# Tuning a helical minibinder against a Knr4/Smi1-like protein

Our target is a Knr4/Smi1-like domain-containing protein from Paenibacillus glacialis.

Here is its sequence: MGVSRWLFVDGPVEENIMNTVEKSFGVSFLSDYKECVIKFNGGYPEPNKFDFDNGIQGVFNDLISFTNEDLNIQMFYNFNLDTFTRGIVPFARDPFGNLLCFDYRESKKEPQIIFYNHEESDFVLICNSFTELLGRMYSIEDEEG

And here is the starting binder: MTRSEREEEEREKREIRFMFFLAVIALEIENLIKRLERAIDSDDDDDESEDKIEILIEKIAFALANYIAVAAKFR

Modelled complex:
Amino acid sequence: MGVSRWLFVDGPVEENIMNTVEKSFGVSFLSDYKECVIKFNGGYPEPNKFDFDNGIQGVFNDLISFTNEDLNIQMFYNFNLDTFTRGIVPFARDPFGNLLCFDYRESKKEPQIIFYNHEESDFVLICNSFTELLGRMYSIEDEEG
Amino acid sequence: MTRSEREEEEREKREIRFMFFLAVIALEIENLIKRLERAIDSDDDDDESEDKIEILIEKIAFALANYIAVAAKFR
């Protein structure tokens, strides 16, 4: 289990862009996420299936790009700020456009990973860290044997 | 603020979020098409390049179906 490759990576993320986004959001991204973004900005992981703690299957479609002209992490944060409140940072999407987010509201140093379903307008806990999330990734063939 | 004014404001907010979500799907499709064009224009004919093309076609088809489904709910 775990991600074996990243597809369709956008251009590199310069340190000053990363620092600007952190300052704009009022958060410090953890090193596991930053290292992933530096290498695989906007990438699509394979395998990309994961289970929530309750056993429901989710899909990690792509990292939200720092650098895409239109669909960038600043845009997703700004648009959702009125709905989410400060401290919830969208960082990835599922295939339907639902959002995987860091939840900094309870901890500045150890944000949990939560999922926002736009049709149900609710948050569901996925797991406790970005590294844990990526370590959970599997394919349907792996699941079935 | 009256009940009618509050209801209108909430309706406008839902419409804005809905239109935003459709715009995001449309931009995703555009980005995927650009990636597909680059993958086709590559002079690599190996299995990895063809696999990437198949993946992009599948993702574009899914995104189109998602757009249609979301648009149908709005109407």

Every binding outcome is computed from a predicted structure; nothing is measured.

## Around target Phe8 and Pro95

We begin with leucine 56 to methionine, and the binder is predicted to bind far less strongly than the starting design, our template. Both side chains reach from the binder's second helix to target Phe8, but at the other end of the interface, binder Ile16 and Arg17 let go of target Phe79. Perhaps branched leucine seats the helices better than flexible methionine, though the local contact doesn't explain so large a drop.

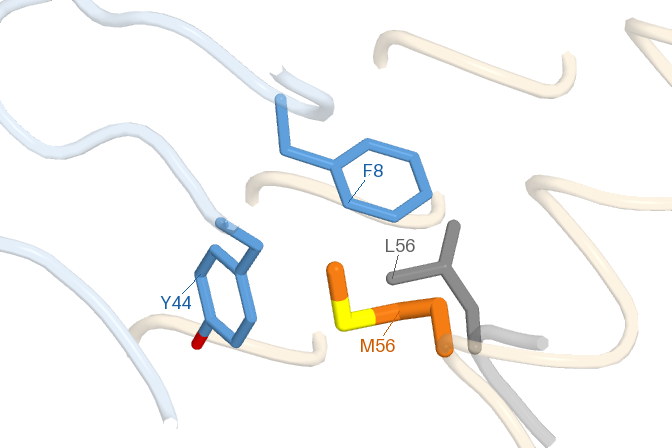
Leucine 56 to methionine, with the old side chain gray, the new one orange, and target Phe8 and Tyr44 blue. These views use one predicted model apiece and draw its polar contacts as dashes; some don't hold up in repeat predictions, and the text doesn't count them.

Now take glutamate 48 to alanine, phenylalanine 62 to methionine and lysine 73 to tryptophan. The modeled complex suggests that together they loosen binding. On the binder, Ala48 gives up a marginal contact with target Arg5, and Met62 loses the ring's packing against target Pro95 and Phe96. Binder Trp73 still meets target Glu119 but cannot form lysine's salt bridge. Either of those last two losses could matter.

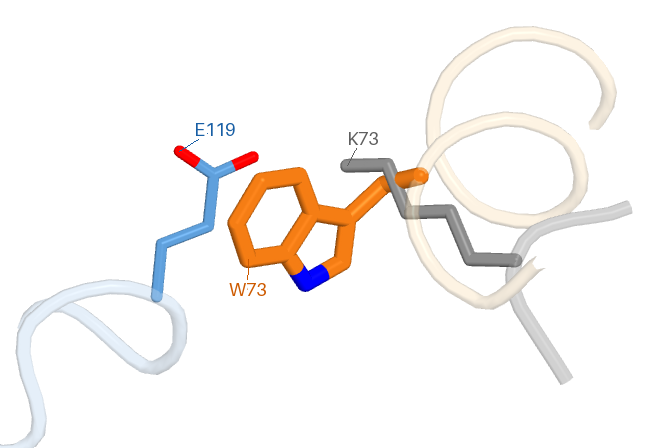
Lysine 73 to tryptophan, beside target Glu119.

If we mutate glutamate 5 to asparagine, predicted binding stays about flat. This position lies near the start of the binder's first helix, where neither side chain holds on to the target. With no gain, we keep the template.

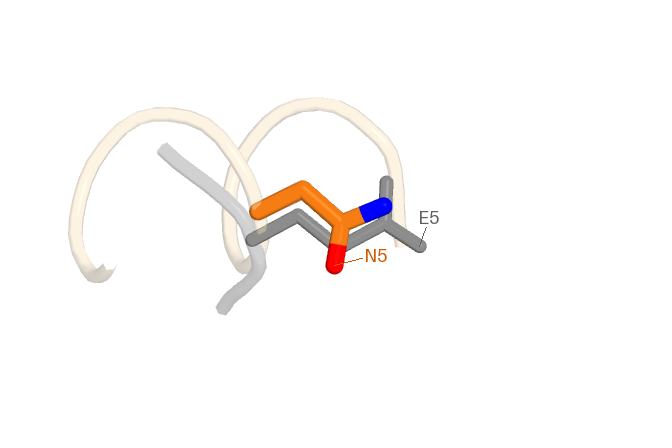
Glutamate 5 to asparagine, with no target residue near enough to draw.

Combining leucine 32 to tryptophan, isoleucine 55 to phenylalanine and phenylalanine 62 to leucine is expected to make a far less potent binder. In the template, these positions respectively graze target Tyr44, rest on target Phe8, and cover target Pro95 and Phe96. The variant cannot be placed reliably, so we have no new contacts to read. Crowding by the added rings is only a guess.

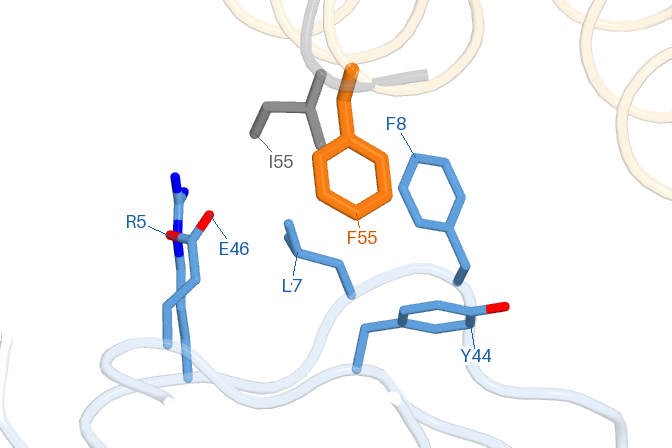
Isoleucine 55 to phenylalanine, near target Leu7, Phe8 and Tyr44.

Next we change glutamate 48 to glutamine, and the prediction shows no net effect. Both side chains only brush target Arg5, so the negative charge here seems to contribute little. The starting design remains our template.

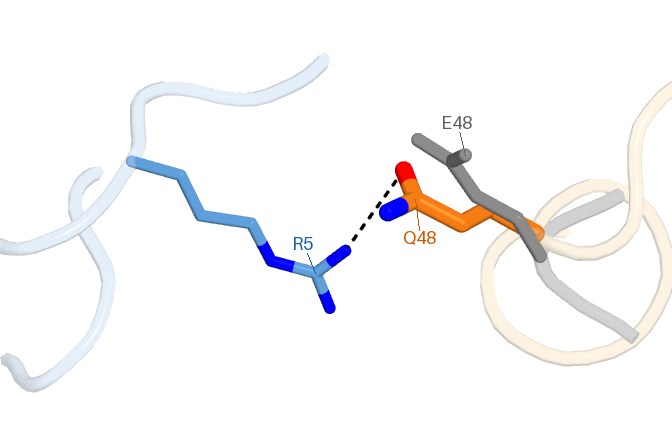
Glutamate 48 to glutamine, beside target Arg5.

## The face of the binder's first helix

With phenylalanine 21 to threonine, the binder is predicted to bind more strongly. The ring lies against target Phe96, Gly97 and His118, and threonine keeps only the last of these in this model. But look at its neighbors: binder Arg17 leaves target Phe79 to hydrogen bond with the backbone of target His118, and binder Phe18 settles onto target His118 and Glu119. A smaller side chain plausibly lets the helix approach that loop. This variant becomes the template.

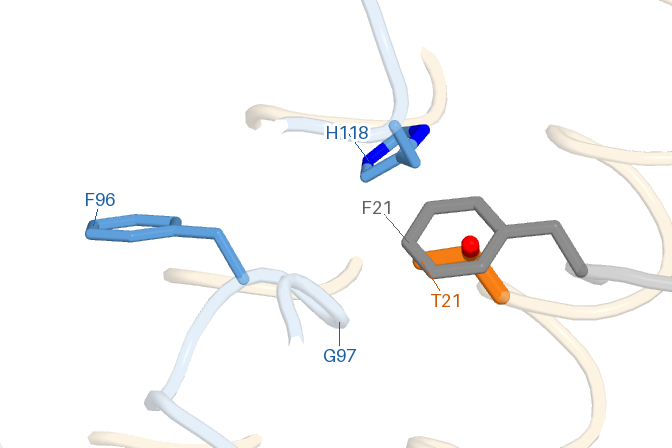
Phenylalanine 21 to threonine, facing target Phe96, Gly97 and His118.

What about glutamate 28 to leucine? The model suggests much looser binding. Although the glutamate sits near the like charge of target Asp62, it hydrogen bonds to target Tyr44 and Asn61. Leucine can make neither bond and leans on target Arg93 instead, while binder Val24 loses touch with target Leu71 and Arg93. This polar patch apparently needs a hydrogen bonding partner, and new contacts elsewhere don't compensate.

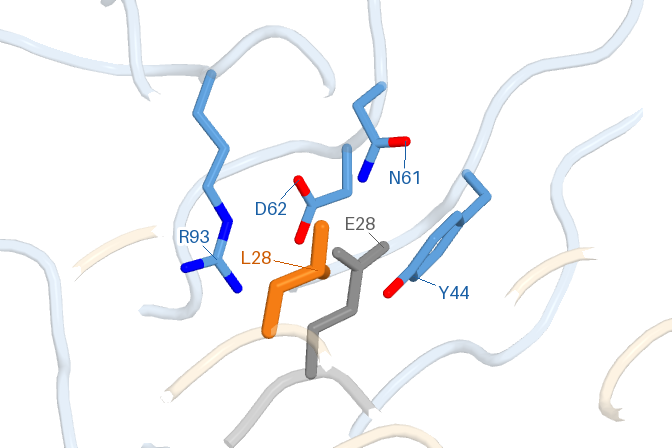
Glutamate 28 to leucine, among target Tyr44, Asn61, Asp62 and Arg93.

If we apply arginine 17 to leucine, leucine 27 to isoleucine and arginine 35 to glutamine, predicted binding goes down sharply. Binder Leu17 trades the backbone bond at target His118 for packing on target Phe79, while binder Ile27 stays on target Leu71. Binder Gln35 still holds target Phe8, but loses arginine's bond to the backbone of target Val9 and its salt bridge with target Asp10. The lost arginines are likely suspects, though neither is tested alone.

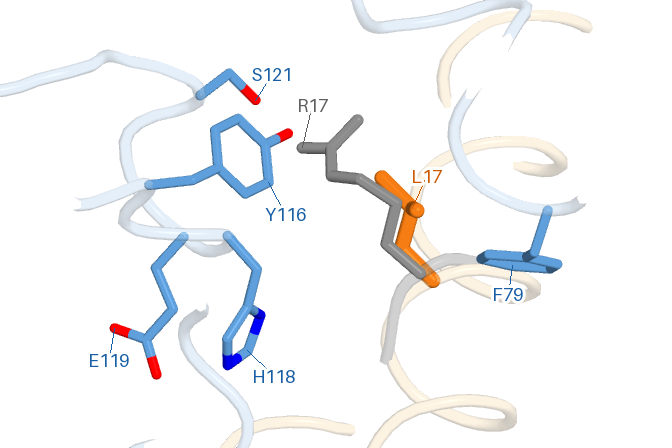
Arginine 17 to leucine, near target Phe79, His118 and Glu119.

Mutating phenylalanine 20 to glutamate is expected to leave the binder far less potent. The ring normally nestles against target Phe76 and Phe79, and with glutamate there is no trustworthy bound arrangement. We can infer that a charge is costly to bury against this aromatic surface.

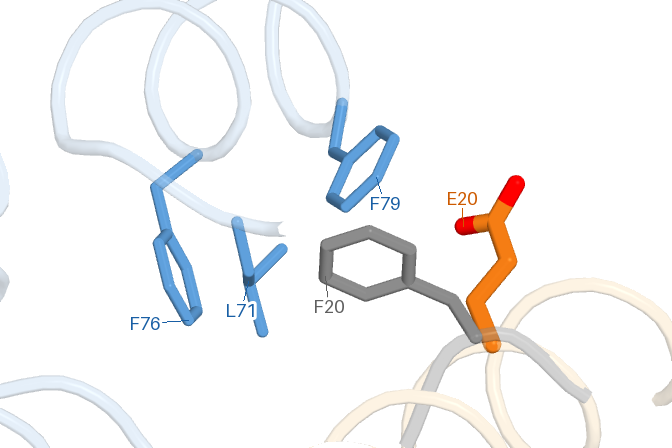
Phenylalanine 20 to glutamate, facing target Leu71, Phe76 and Phe79.

One turn along, we change valine 24 to glutamate, and predicted binding is impaired. Valine fits among target Leu71, Phe76 and Arg93. Glutamate keeps the phenylalanine contact and adds a salt bridge and a backbone hydrogen bond with the arginine, but loses the leucine. Binder Arg17 also drops its bond to target His118. The new ion pair seems not to repay those losses.

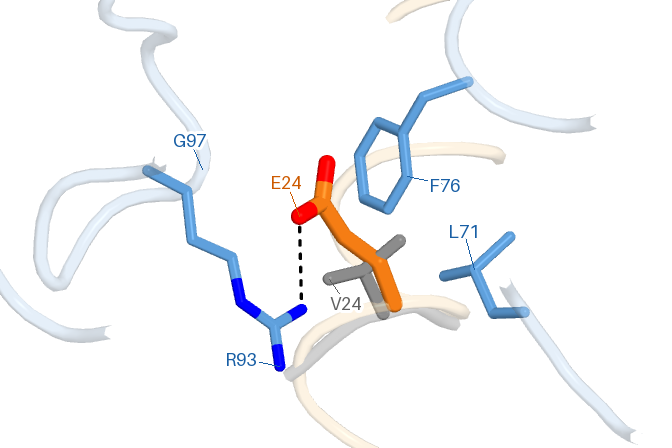
Valine 24 to glutamate, among target Leu71, Phe76 and Arg93.

Given phenylalanine 20 to tyrosine, valine 24 to threonine and glutamate 28 to leucine, the binder is predicted to bind less strongly. Binder Tyr20 keeps target Phe79 but loses target Phe76, and binder Thr24 preserves much of valine's packing. Binder Leu28 again forfeits the bonds to target Tyr44 and Asn61. The drop is smaller than with that leucine alone, possibly because binder Arg17 finds new partners in target Asn80 and Thr83.

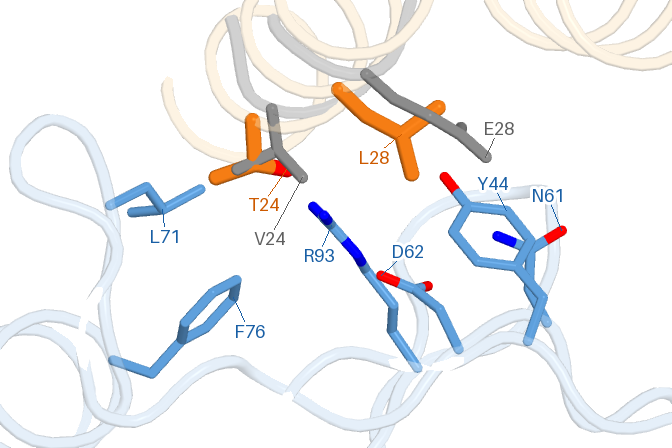
Glutamate 28 to leucine and valine 24 to threonine, near target Tyr44, Asn61, Leu71 and Arg93.

## The target's loops and the interface rim

Consider asparagine 31 to leucine, lysine 52 to alanine and asparagine 66 to threonine. The modeled complex suggests essentially unchanged binding. The first two positions hardly engage the target before or after. Binder Thr66 stays on target Phe96 while losing asparagine's packing and backbone bond at target Pro95, so that bond looks dispensable in this combination.

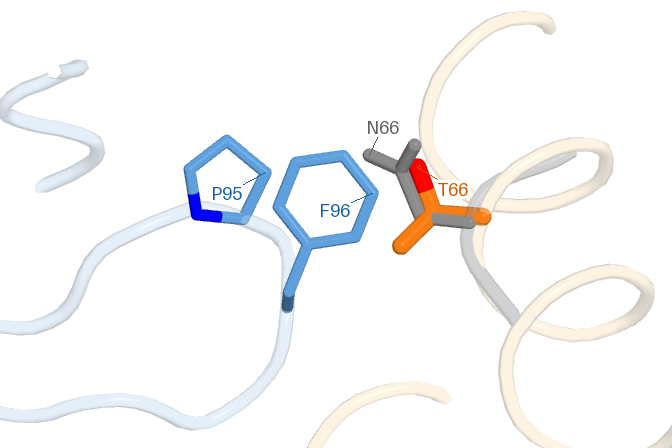
Asparagine 66 to threonine, beside target Pro95 and Phe96.

If we mutate valine 70 to serine, computed binding stays roughly level. The small polar side chain loses valine's contact with target Phe96, but binder Phe62 picks up that ring, which may compensate. Our template still carries only the threonine at position 21.

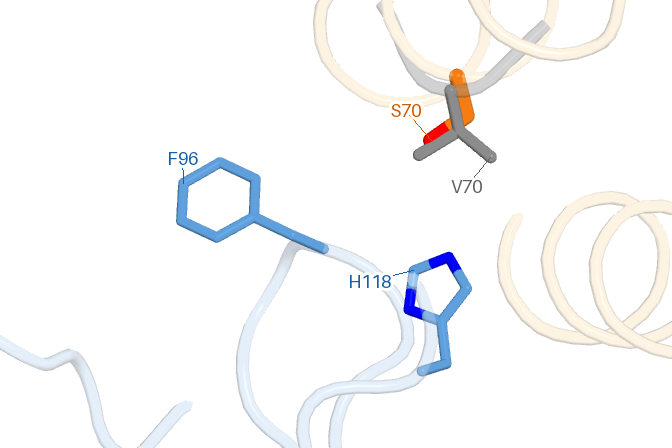
Valine 70 to serine, near target Phe96 and His118.

Together, phenylalanine 18 to tyrosine, leucine 27 to isoleucine and glutamate 30 to arginine are expected to make the binder more potent. Binder Tyr18 keeps its place on target His118 and Glu119, and binder Ile27 adds target Asp70 to its contact with target Leu71. Where glutamate had no stable partner, binder Arg30 forms a salt bridge with target Asp70. That charge pairing is an attractive explanation, but we cannot separate the mutations. All three enter the template.

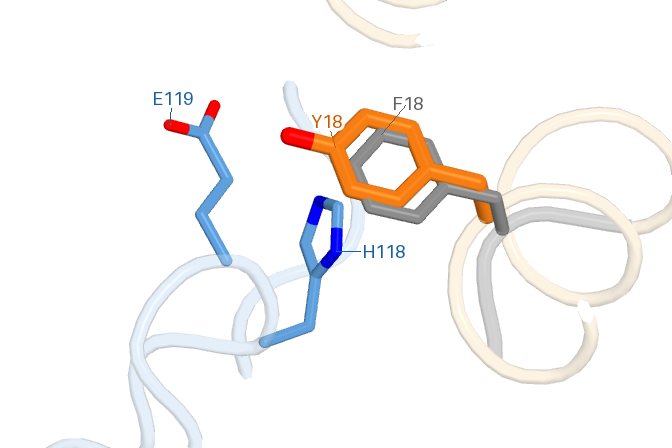
Phenylalanine 18 to tyrosine, beside target His118 and Glu119.

We now change threonine 21 to leucine, and what follows is a predicted weakening. Both side chains touch target Gly97 and His118. However, binder Tyr18 comes off target His118 and Glu119, and binder Arg17 swaps its backbone bond at that histidine for other hydrogen bonds. As with the original phenylalanine, bulk here seems to keep the neighbors from settling on the loop.

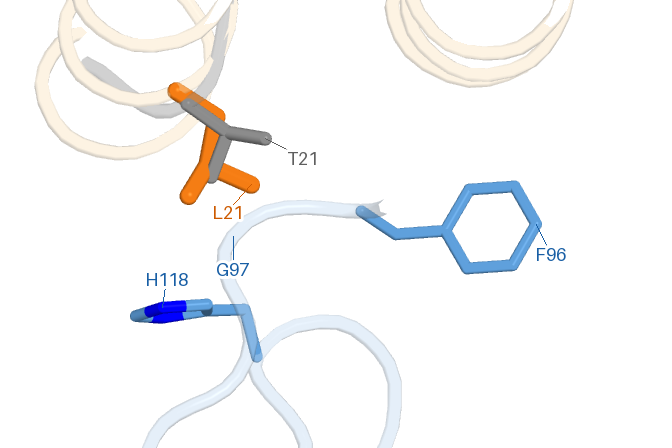
Threonine 21 to leucine, facing target Phe96, Gly97 and His118.

With lysine 52 to leucine, asparagine 66 to valine and valine 70 to tyrosine, the binder is predicted to bind about as strongly as the template. Binder Leu52 just grazes target Leu7, and binder Val66 keeps target Phe96 but loses target Pro95. Binder Tyr70 reaches beyond valine's packing, hydrogen bonding to target His118, Glu119 and the backbone of Phe96. Gains and losses may cancel, and we carry nothing forward.

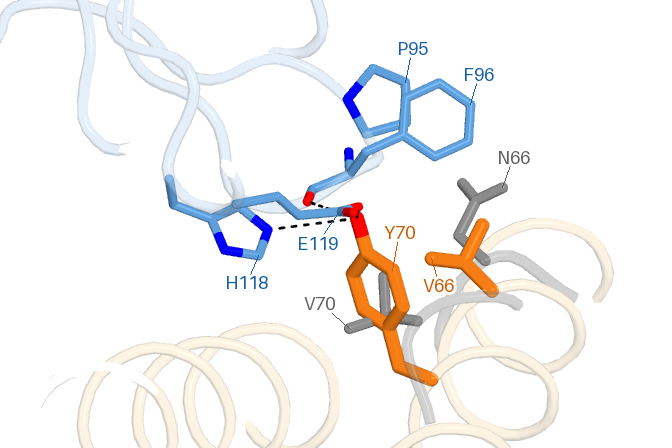
Valine 70 to tyrosine and asparagine 66 to valine, near target Pro95, Phe96, His118 and Glu119.

For alanine 23 to arginine, aspartate 51 to tyrosine and lysine 52 to leucine, the model suggests no real change in binding. None of these positions has a steady partner in the template. Afterward, binder Arg23 still has none, binder Tyr51 skims target Arg5 and Glu46, and binder Leu52 skims target Leu7. Such glancing contacts apparently add little, and the template stands.

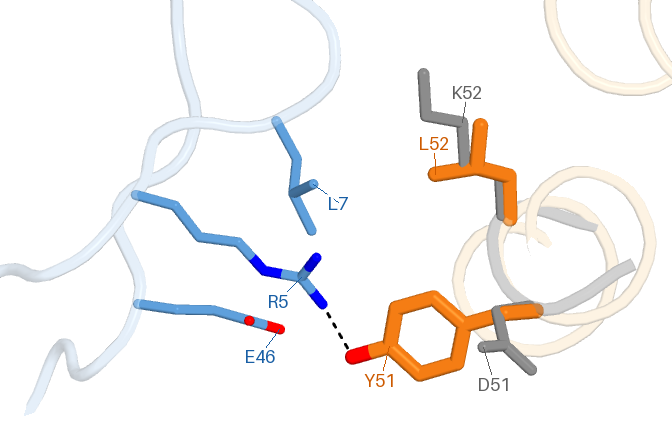
Aspartate 51 to tyrosine and lysine 52 to leucine, near target Arg5, Leu7 and Glu46.

If we combine threonine 21 to leucine, phenylalanine 62 to isoleucine and valine 70 to tyrosine, predicted binding falls steeply. Binder Leu21 keeps threonine's contacts, but binder Arg17 and Tyr18 are again disturbed at target His118. Binder Ile62 loses target Pro95, and binder Tyr70 merely rests on target Phe96, without its earlier hydrogen bonds. The fall exceeds that for the leucine alone, suggesting an added cost, perhaps from the missing ring at position 62.

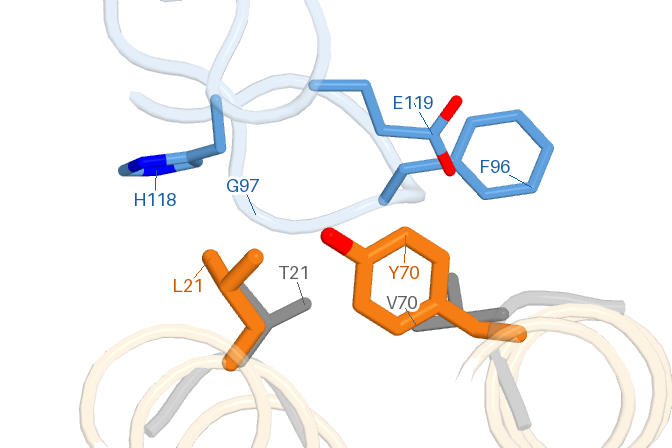
Threonine 21 to leucine and valine 70 to tyrosine, near target Phe96, Gly97, His118 and Glu119.

A variant with arginine 6 to glutamate, arginine 17 to methionine and leucine 22 to valine is expected to be less potent. Binder positions 6 and 22 make no lasting target contact either way. Binder Met17 lies against target Phe79 and His118, but cannot replace arginine's bonds to the backbone of target His118 and Glu119, and binder Tyr18 slips off that glutamate. This points toward position 17, without ruling out indirect effects from the others.

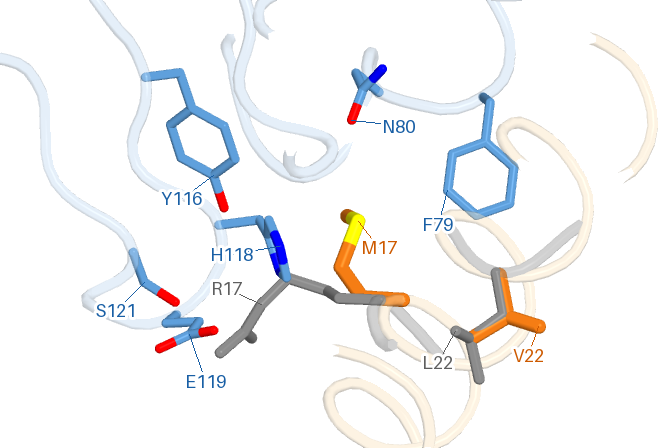
Arginine 17 to methionine and leucine 22 to valine, with target Phe79, His118 and Glu119.

## The whole interface

Our best design carries phenylalanine 21 to threonine, phenylalanine 18 to tyrosine, leucine 27 to isoleucine and glutamate 30 to arginine. It is predicted to bind far more strongly than the starting design, with a confidently modeled interface.

Here is its sequence: MTRSEREEEEREKREIRYMFTLAVIAIEIRNLIKRLERAIDSDDDDDESEDKIEILIEKIAFALANYIAVAAKFR

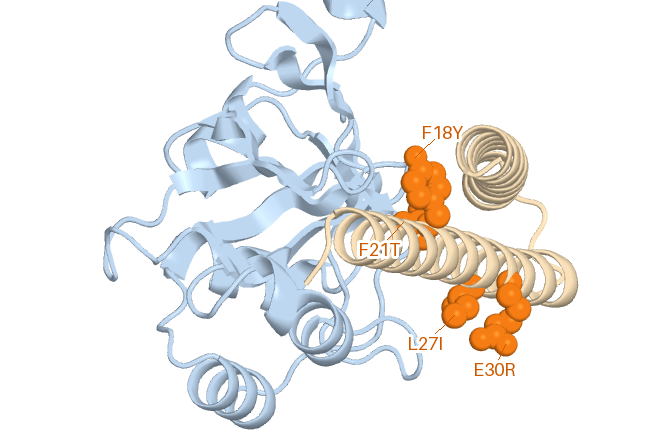
The final complex, with the target pale blue, the binder pale orange and the mutated side chains as orange spheres.

So what does this target want? On the binder's first helix, the predictions favor a nonpolar stripe of Phe20, Val24 and Ile27 over target Leu71, Phe76 and Phe79. They favor a small residue, threonine, at binder position 21, with Arg17 and an aromatic residue at 18 engaging the loop around target His118. Further along, the favored design matches polar partners: binder Glu28 with target Tyr44, Asn61 and Arg93, binder Arg30 with target Asp70, and binder Arg35 with target Asp10. The evidence for the arginines comes only from combined mutations.

On the binder's second helix, the predictions favor keeping Leu56 against target Phe8 and, less certainly, binder Ile55 beside it and binder Phe62 on target Pro95. Binder positions 5, 48, 52, 66 and 70 look more tolerant.

The changes to avoid, by these predictions, are a negative charge at binder position 20 or 24, bulk at 21, and a nonpolar replacement at 28. And whenever you weigh a mutation here, check its neighbors: a side chain can keep every contact of its own while the residues around it lose theirs.